# An antibody Fv against a CARDB domain-containing protein

A lone arginine stands out among the many threonines, serines and alanines at this site on a CARDB domain-containing protein from Pseudomonadota. All structures and binding effects described here are computed, and none is measured.

Target sequence: MASGTLGQADLAATTNTAVYTVPAGKVASFNVNVLNRTTSNVTVRMAISATSSPTNSEFLEYEATVPANGVMERTGLVASAGKNLVIYASSTGVSVNVFGFEE

Starting Fv: VH: EVQLQQFGAELVKPGASVKISCKASGYDFTHYFMDWVKQSHGKSLEWIGDIITNSGFAVYNQKFKGKATLTVDKSSSTAYMELRSLTSEDTAIYYCARPINLGLDHWGQGTSVTVSS VL: DIVMTQSPSSLSVSAGEKVTMSCKSSQSLLYDFGNENALAWYQQKPGQPPKLLISGASTRASGVPDRFTGSGSGTDFTLTISSVQAEDLAVYYCQNFFGEQMTFGAGTKLELK

The two are predicted to dock like this:
Amino acid sequence: MASGTLGQADLAATTNTAVYTVPAGKVASFNVNVLNRTTSNVTVRMAISATSSPTNSEFLEYEATVPANGVMERTGLVASAGKNLVIYASSTGVSVNVFGFEE
Amino acid sequence: EVQLQQFGAELVKPGASVKISCKASGYDFTHYFMDWVKQSHGKSLEWIGDIITNSGFAVYNQKFKGKATLTVDKSSSTAYMELRSLTSEDTAIYYCARPINLGLDHWGQGTSVTVSS
Amino acid sequence: DIVMTQSPSSLSVSAGEKVTMSCKSSQSLLYDFGNENALAWYQQKPGQPPKLLISGASTRASGVPDRFTGSGSGTDFTLTISSVQAEDLAVYYCQNFFGEQMTFGAGTKLELK
Repeated sequence: MASGTLGQADLAATTNTAVYTVPAGKVASFNVNVLNRTTSNVTVRMAISATSSPTNSEFLEYEATVPANGVMERTGLVASAGKNLVIYASSTGVSVNVFGFEE
Repeated sequence: EVQLQQFGAELVKPGASVKISCKASGYDFTHYFMDWVKQSHGKSLEWIGDIITNSGFAVYNQKFKGKATLTVDKSSSTAYMELRSLTSEDTAIYYCARPINLGLDHWGQGTSVTVSS
Repeated sequence: DIVMTQSPSSLSVSAGEKVTMSCKSSQSLLYDFGNENALAWYQQKPGQPPKLLISGASTRASGVPDRFTGSGSGTDFTLTISSVQAEDLAVYYCQNFFGEQMTFGAGTKLELK
């Protein structure tokens, strides 16, 4: 049973990244912290999805603005095996940290 | 330079299995999914599935469940696809491809699998 | 499954002519919150793997010439080549990039007279 840091990424620009995958046979309870390390606003998309191209119902955030040097946090997320935290940023310079536990 | 390297051709007998590889270079392998696509007779394209290169978790087109198994080796930046219980319908070219937002932006050269009786 | 229908199956044109080709999906590919459609266009030259031309129905991939334009929304999409060149001889495929079941059209073959 893992707990603590479940995933971390320094995002590439304009592509979907699976920052965390819930392992087979597990359910994960987690929080996501997104930090814009740049001096410009960035936009972020966040989804819980099984694929590289989330469907409309899978998005938690779509083109949400993270202000310069700002942060966005989503808490209390729960996902089952085979689901991924899929994140997109409009530019580089965005850090994503996922923390919680798996059972 | 982003490259997805696939090798050559496989000639296999009906009922056998084959495992084909796709070696990625020029980018961070774990930042992208890897997709697999079948092309029969140089015509139709069929999505087989994709795999999360960081975790090894794969999702399959329903048509290919039980036929294809996707795996990765992160240490070598290599994705694999195993096809089992081969029949003549499995004769095709098989591509690996890297997805970006709403498209597959780089493709391997393909591996030709020929299933002969 | 989402069915992708391309028309025509083939085109024969002279260099310098404008061509359009159609891709229709059996259900909408439009994301609710944006002008983004989960559709890609690919070019496949003889003996080569497919090459991404257009992502998101209208965004040209890196290195793709301006003569290639993707348009349309929802269920009806068009690829336009404003002035066909000899190197454009290929089969062109559309693909839905929507959800867990991605599908391709059967392709439009472009031939030069």

H: and L: mark the binder's heavy and light chains, and unprefixed residues belong to the target. Numbering runs sequentially along each chain, without an antibody scheme.

At the start, that arginine, Arg45, forms a salt bridge with L:Glu36. The heavy chain covers the strand around Ala18, while the light chain meets Ser53, Asn56 and Tyr62. The starting Fv is the first lead, and each mutant is built on the current lead and compared with it.

## Around Thr21 and the Ser52 loop

How does H:Ile100Glu + L:Glu100Tyr compare with the current lead? It falls far short in predicted affinity. Originally H:Ile100 grazes Thr15 and L:Glu100 rests against Thr51. The mutant has no reliable modelled pose, so its contacts cannot say whether the relocated charge or the new ring is responsible.

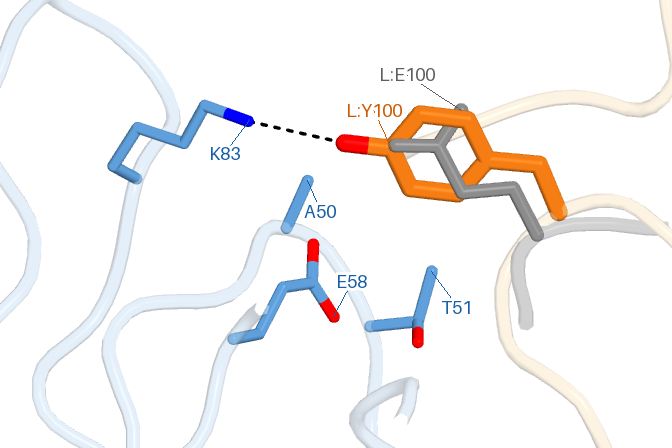
L:Glu100Tyr near Ala50 and Thr51, with the old side chain gray, the new one orange and target residues blue. Dashes in these pictures mark polar contacts in a single prediction; the discussion ignores those that don't recur across predictions.

Does H:Ser55Val + L:Phe97Gly strengthen binding? No, predicted binding gets weaker. H:Ser55 hydrogen-bonds to Thr21, which valine's side chain cannot do. L:Phe97 lies against Ser53 and bonds to it through its backbone, and glycine may loosen that loop. Both explanations are tentative, since the mutant's placement is uncertain.

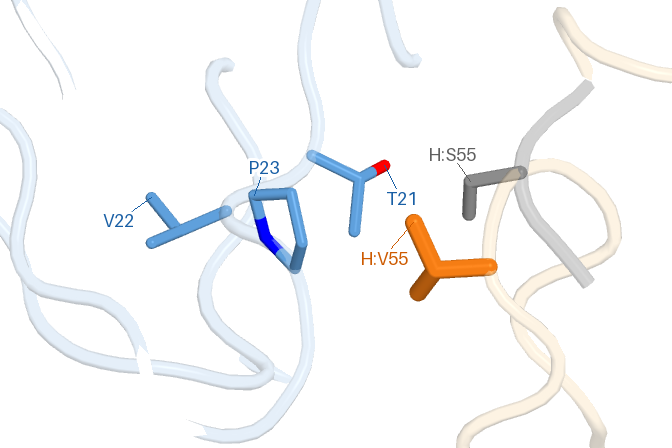
H:Ser55Val beside Thr21, Val22 and Pro23.

Does H:Ile52Thr weaken or strengthen the grip? It strengthens the predicted grip and becomes the current lead. Isoleucine packs against Ala18 and Asn84, whereas threonine hydrogen-bonds to Asn84. A smaller, polar side chain seems to suit this partly polar spot. Elsewhere, L:Met102 settles against Ser53 and L:Asp32 loses its backbone bond to Asn56.

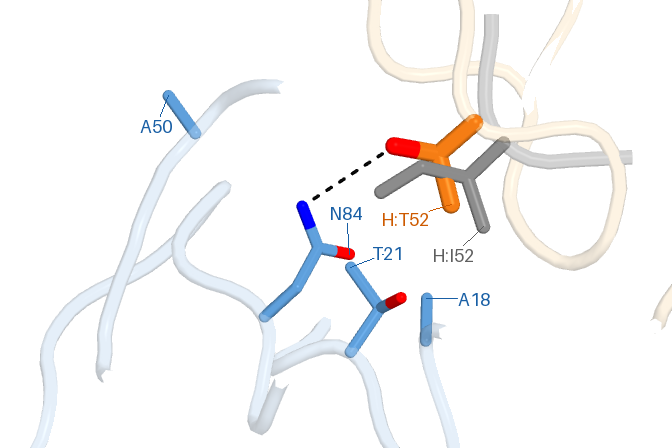
H:Ile52Thr with Ala18, Thr21, Ala50 and Asn84.

How does H:Asp50Leu + L:Gly34Ile fare? It trails the current lead in predicted affinity. Leucine keeps the contact with Thr51 but gives up aspartate's bonds to the side chain and backbone of Ser52. L:Ile34 adds packing on Tyr62 and Glu63. Leaving Ser52 without its polar partner is a plausible cost, though the mutations are not separated.

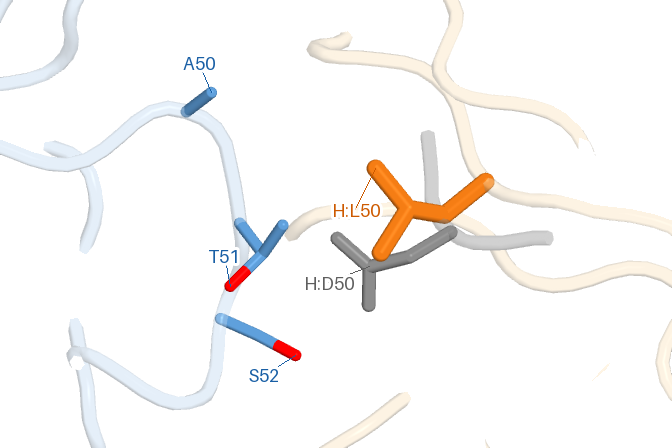
H:Asp50Leu facing Ala50, Thr51 and Ser52.

## From Gln8 to Val19, and across to Asn56

Does H:His31Asn + L:Phe98Tyr improve binding? Yes, predicted binding strengthens, and both mutations carry forward. H:Asn31 keeps the backbone bond to Thr17, adds a bond to the backbone of Asp10 and touches Ala12. L:Tyr98 packs on Thr55 and bonds to Asn56, which phenylalanine only brushes. Either new polar group could account for the gain. Meanwhile, H:Thr52 trades its Asn84 bond for packing on Ala18.

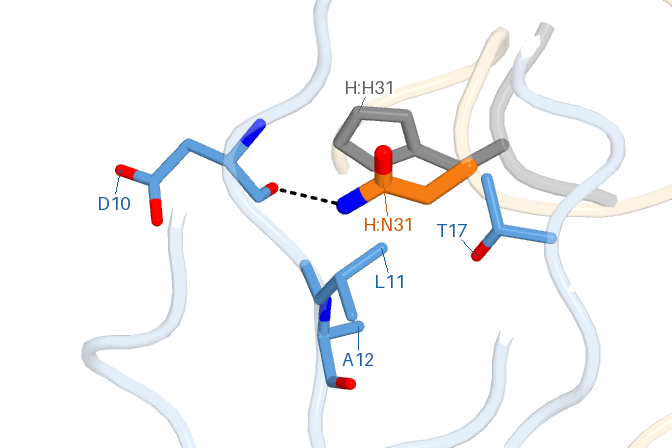
H:His31Asn among Asp10, Leu11, Ala12 and Thr17.

What does H:Asn31Gly + L:Met102Leu do to the grip? The predicted grip is essentially unchanged, so the current lead stays. Glycine loses the Asp10 and Ala12 contacts but retains the Thr17 bond, which needs no side chain. L:Leu102, like methionine, hardly reaches Ser53. The tie suggests that the side chain of H:Asn31 is dispensable, unless leucine compensates.

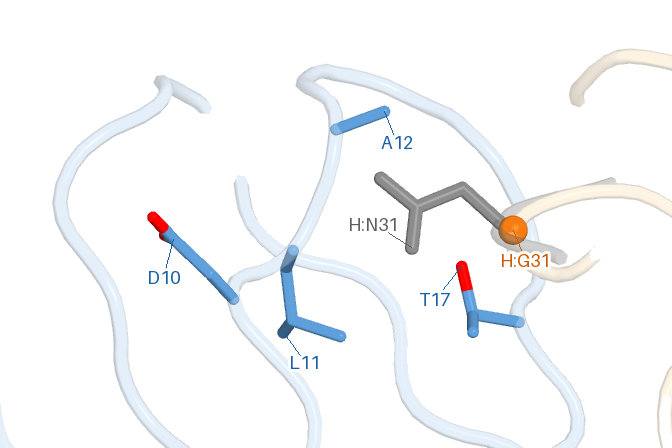
H:Asn31Gly with Asp10, Leu11, Ala12 and Thr17.

How does H:Ile100Arg + L:Gly99Thr compare? It falls short in predicted affinity. Arginine bonds to Thr14 and the backbone of Ala13, where isoleucine makes little contact. However, L:Thr99 loses glycine's backbone bond to Ser53, and nearby light-chain contacts with Thr55, Asn56 and Phe59 disappear. The loop may need a backbone shape that glycine adopts more easily than branched threonine.

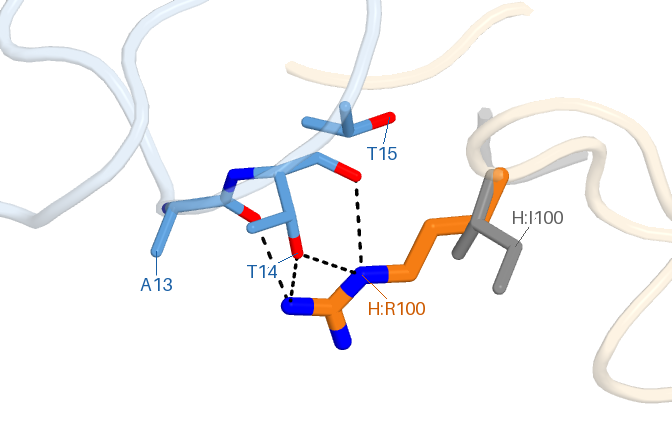
H:Ile100Arg beside Ala13, Thr14 and Thr15.

Does H:Asn54Arg + L:Met102Lys tighten binding? Yes, it is predicted to bind more tightly and becomes the current lead. Asparagine bonds to the backbone of Ala18 and Val19; the longer arginine keeps Ala18, reaches the backbone of Gln8 and lies along Val19. L:Lys102 bonds to Ser52 as H:Asp50 loses its bond there. Long hydrogen-bond donors seem to suit these exposed oxygens, although neither mutation can be credited alone.

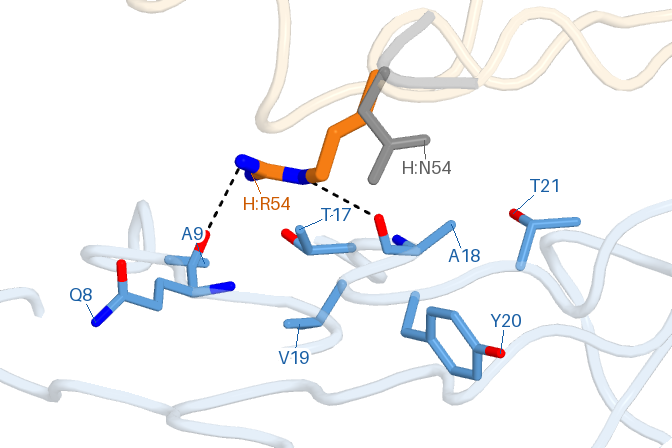
H:Asn54Arg near Gln8, Ala18 and Val19.

Is the grip weaker or stronger with H:Arg54Thr + L:Tyr98Pro? It is predicted to be weaker. Threonine appears too short to reproduce arginine's bonds to Gln8 and Ala18. Proline loses tyrosine's bonds to Asn56 and restricts the backbone, while L:Tyr31 slips off Pro54 and Thr55. Either mutation could explain the decline.

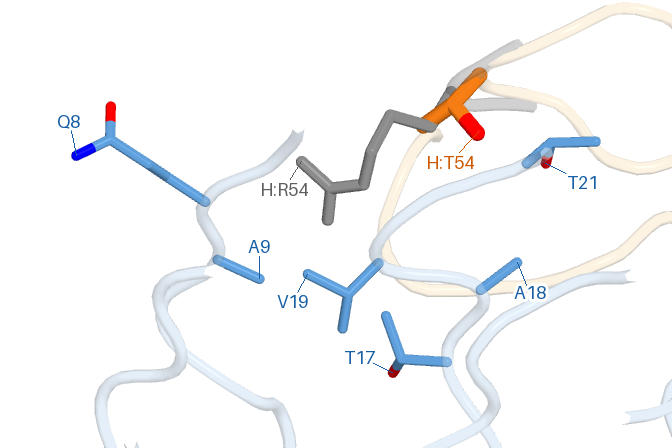
H:Arg54Thr with Gln8, Ala18, Val19 and Thr21.

## Around Pro54 and Arg45

Where does H:Ile100Leu + L:Tyr31Phe + L:Lys102Gly stand against the current lead? It is far behind in predicted affinity. H:Leu100 packs more closely on Thr14 and Thr15, but H:Asn101 loses its bond to Asn16. L:Phe31 still touches Thr55 and Phe59, yet lacks the hydroxyl for bonding to the backbone of Pro54. L:Gly102 abandons Ser52, although H:Asp50 bonds there again. The lost polar contacts probably outweigh the added packing.

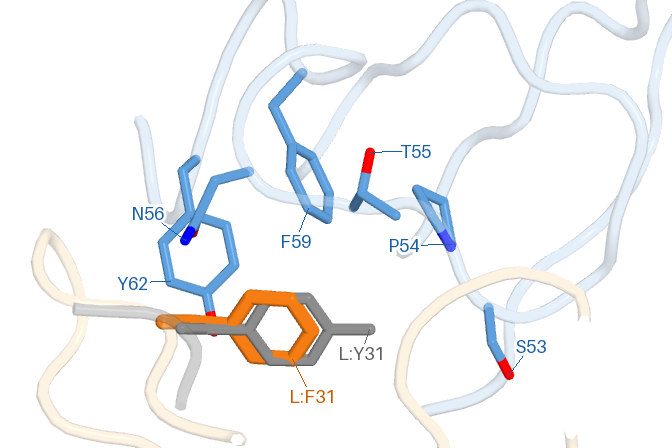
L:Tyr31Phe near Pro54, Thr55 and Phe59.

Does H:Leu102Tyr strengthen binding? No, predicted binding stays about the same, and the mutation is not kept. Leucine only skims Ser53, while tyrosine reaches Arg45 and hydrogen-bonds to it. Small losses at Thr51, Thr55 and Asn56 may offset that gain.

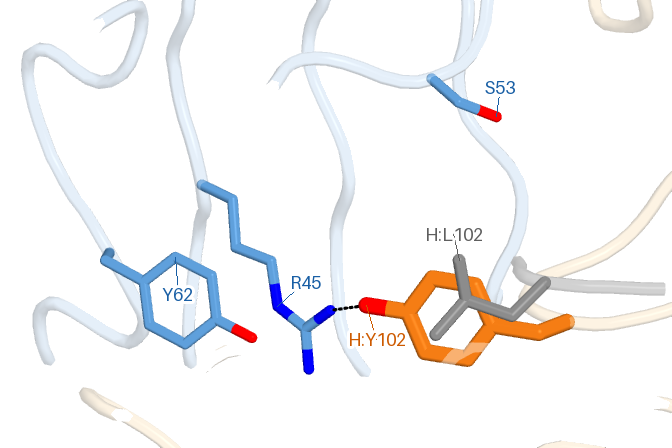
H:Leu102Tyr with Arg45, Ser53 and Tyr62.

Which way does H:Asn31Thr + L:Gly34Pro + L:Phe97Arg move the grip? The predicted grip weakens. H:Thr31 exchanges the Asp10 bond for packing on Ala12 and Thr17, L:Pro34 leans on Tyr62, and L:Arg97 preserves the backbone bond to Ser53. These contacts do not readily explain the drop, as the glycine mutant also lacks the Asp10 bond. Proline may strain its loop, or the phenylalanine ring may support the binder's own structure.

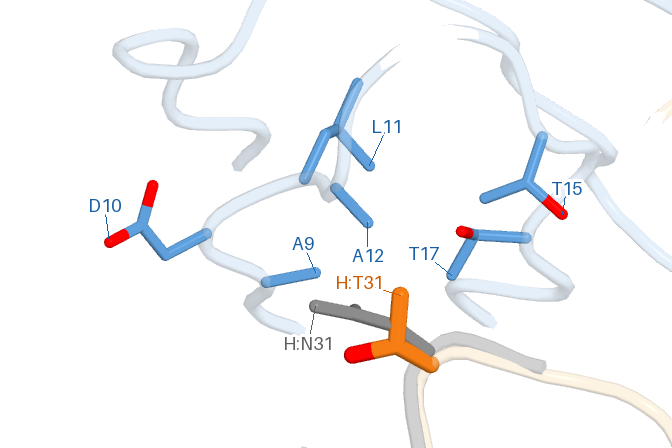
H:Asn31Thr near Asp10, Ala12 and Thr17.

How does H:Phe57Lys + H:Leu102Tyr + L:Tyr98Lys compare? It outperforms the current lead in predicted affinity and replaces it. H:Lys57 preserves the packing on Thr21 and Gly82 and adds a bond to the backbone of Ala50, a job suited to a long hydrocarbon stem with a charged tip. H:Tyr102 again bonds to Arg45, and H:Asp50 regains Ser52. L:Lys98 gives up Thr55 and Asn56, so those contacts appear expendable here. Because H:Leu102Tyr alone is neutral, the gain probably involves one or both lysines.

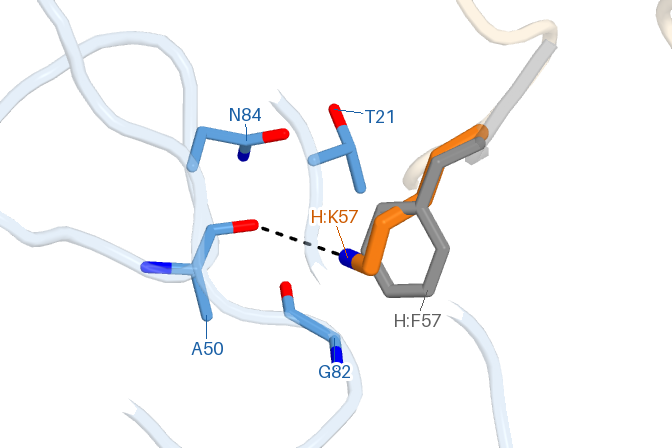
H:Phe57Lys among Thr21, Ala50, Gly82 and Asn84.

## Asn16, Tyr62 and Ala12

Does H:Asp50Tyr + H:Asn101Ala improve binding? No, predicted binding weakens. H:Tyr50 packs on Thr51 and Ser52 and bonds to the latter's backbone, but loses aspartate's bond to its side chain. H:Ala101 retains the Thr14 backbone bond and the Tyr88 contact while losing the bond to Asn16. Both changes remove a polar side-chain pairing, and either may matter.

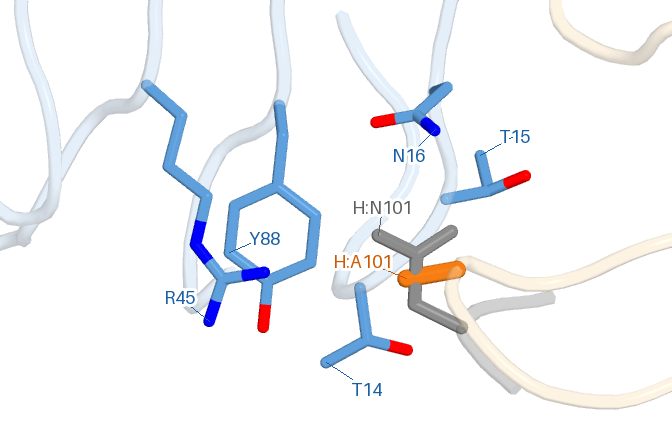
H:Asn101Ala with Thr14, Asn16 and Tyr88.

Does L:Gly34Ser loosen or tighten the grip? Neither: the predicted grip barely changes, so glycine stays. Serine packs against Tyr62 and hydrogen-bonds to it, where glycine scarcely makes contact. The new bond may simply replace one to water.

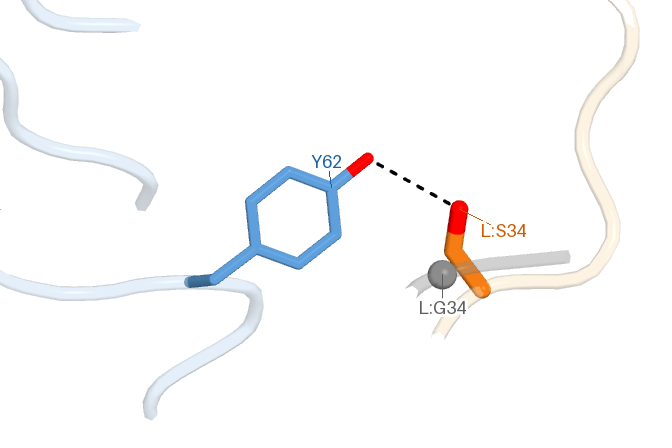
L:Gly34Ser beside Tyr62.

How does H:Asp28Glu + H:Tyr32Arg measure up? It falls far short in predicted affinity, and no dependable pose emerges. In the current lead, H:Asp28 only brushes Asp10, while H:Tyr32 lies across Ala12 and Thr15. Replacing that flat ring with a flexible, charged side chain is the likelier cause, but this remains unconfirmed.

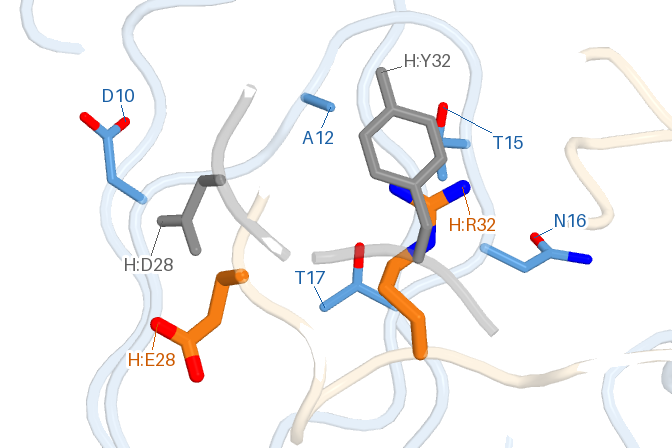
H:Asp28Glu + H:Tyr32Arg near Asp10, Ala12 and Thr15.

## The whole interface

The best design carries H:His31Asn + H:Ile52Thr + H:Asn54Arg + H:Phe57Lys + H:Leu102Tyr + L:Phe98Lys + L:Met102Lys. Its predicted binding is far better than that of the starting Fv, and its interface is modelled with confidence.

Final Fv: VH: EVQLQQFGAELVKPGASVKISCKASGYDFTNYFMDWVKQSHGKSLEWIGDITTRSGKAVYNQKFKGKATLTVDKSSSTAYMELRSLTSEDTAIYYCARPINYGLDHWGQGTSVTVSS VL: DIVMTQSPSSLSVSAGEKVTMSCKSSQSLLYDFGNENALAWYQQKPGQPPKLLISGASTRASGVPDRFTGSGSGTDFTLTISSVQAEDLAVYYCQNFKGEQKTFGAGTKLELK

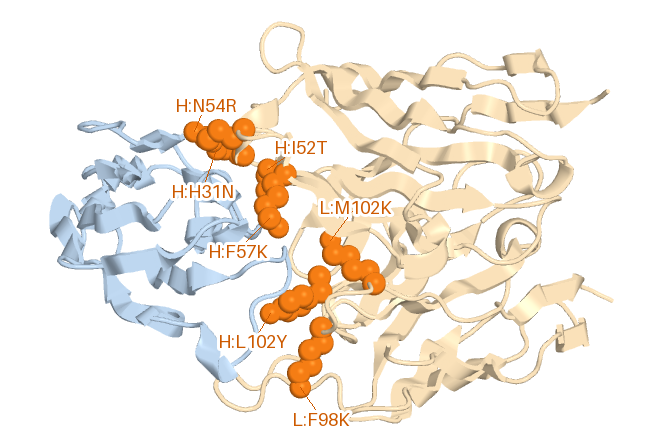
The final complex, with the target pale blue, the binder pale orange and side chains that differ from the start as orange spheres.

The predictions favor a binder that hydrogen-bonds to this target's exposed backbone and small polar side chains. Small threonine at H:52, beside Ala18, is the only gain isolated to one mutation. Long, positive donors appear in improved combinations: H:Arg54 toward Gln8, H:Lys57 toward Ala50 and L:Lys102 toward Ser52.

They also favor keeping polar partners at H:Asp50 for Ser52, H:Ser55 for Thr21, H:Asn101 for Asn16 and L:Tyr31 for Pro54, along with the ring of H:Tyr32 over Ala12 and Thr15. The backbones of H:31, L:Phe97 and L:Gly99 hold Thr17 and Ser53. Most of this evidence comes from combined mutations, and the H:Phe33 packing and L:Glu36 salt bridge to Arg45 persist without being tested.

The modelled results argue against trading those polar groups for hydrophobic ones, placing proline or branched residues at L:34, L:98 or L:99 as tried here, or replacing H:Ile100, although each was tested only alongside other changes. An extra hydrogen bond to Arg45 or Tyr62 brings no predicted benefit on its own.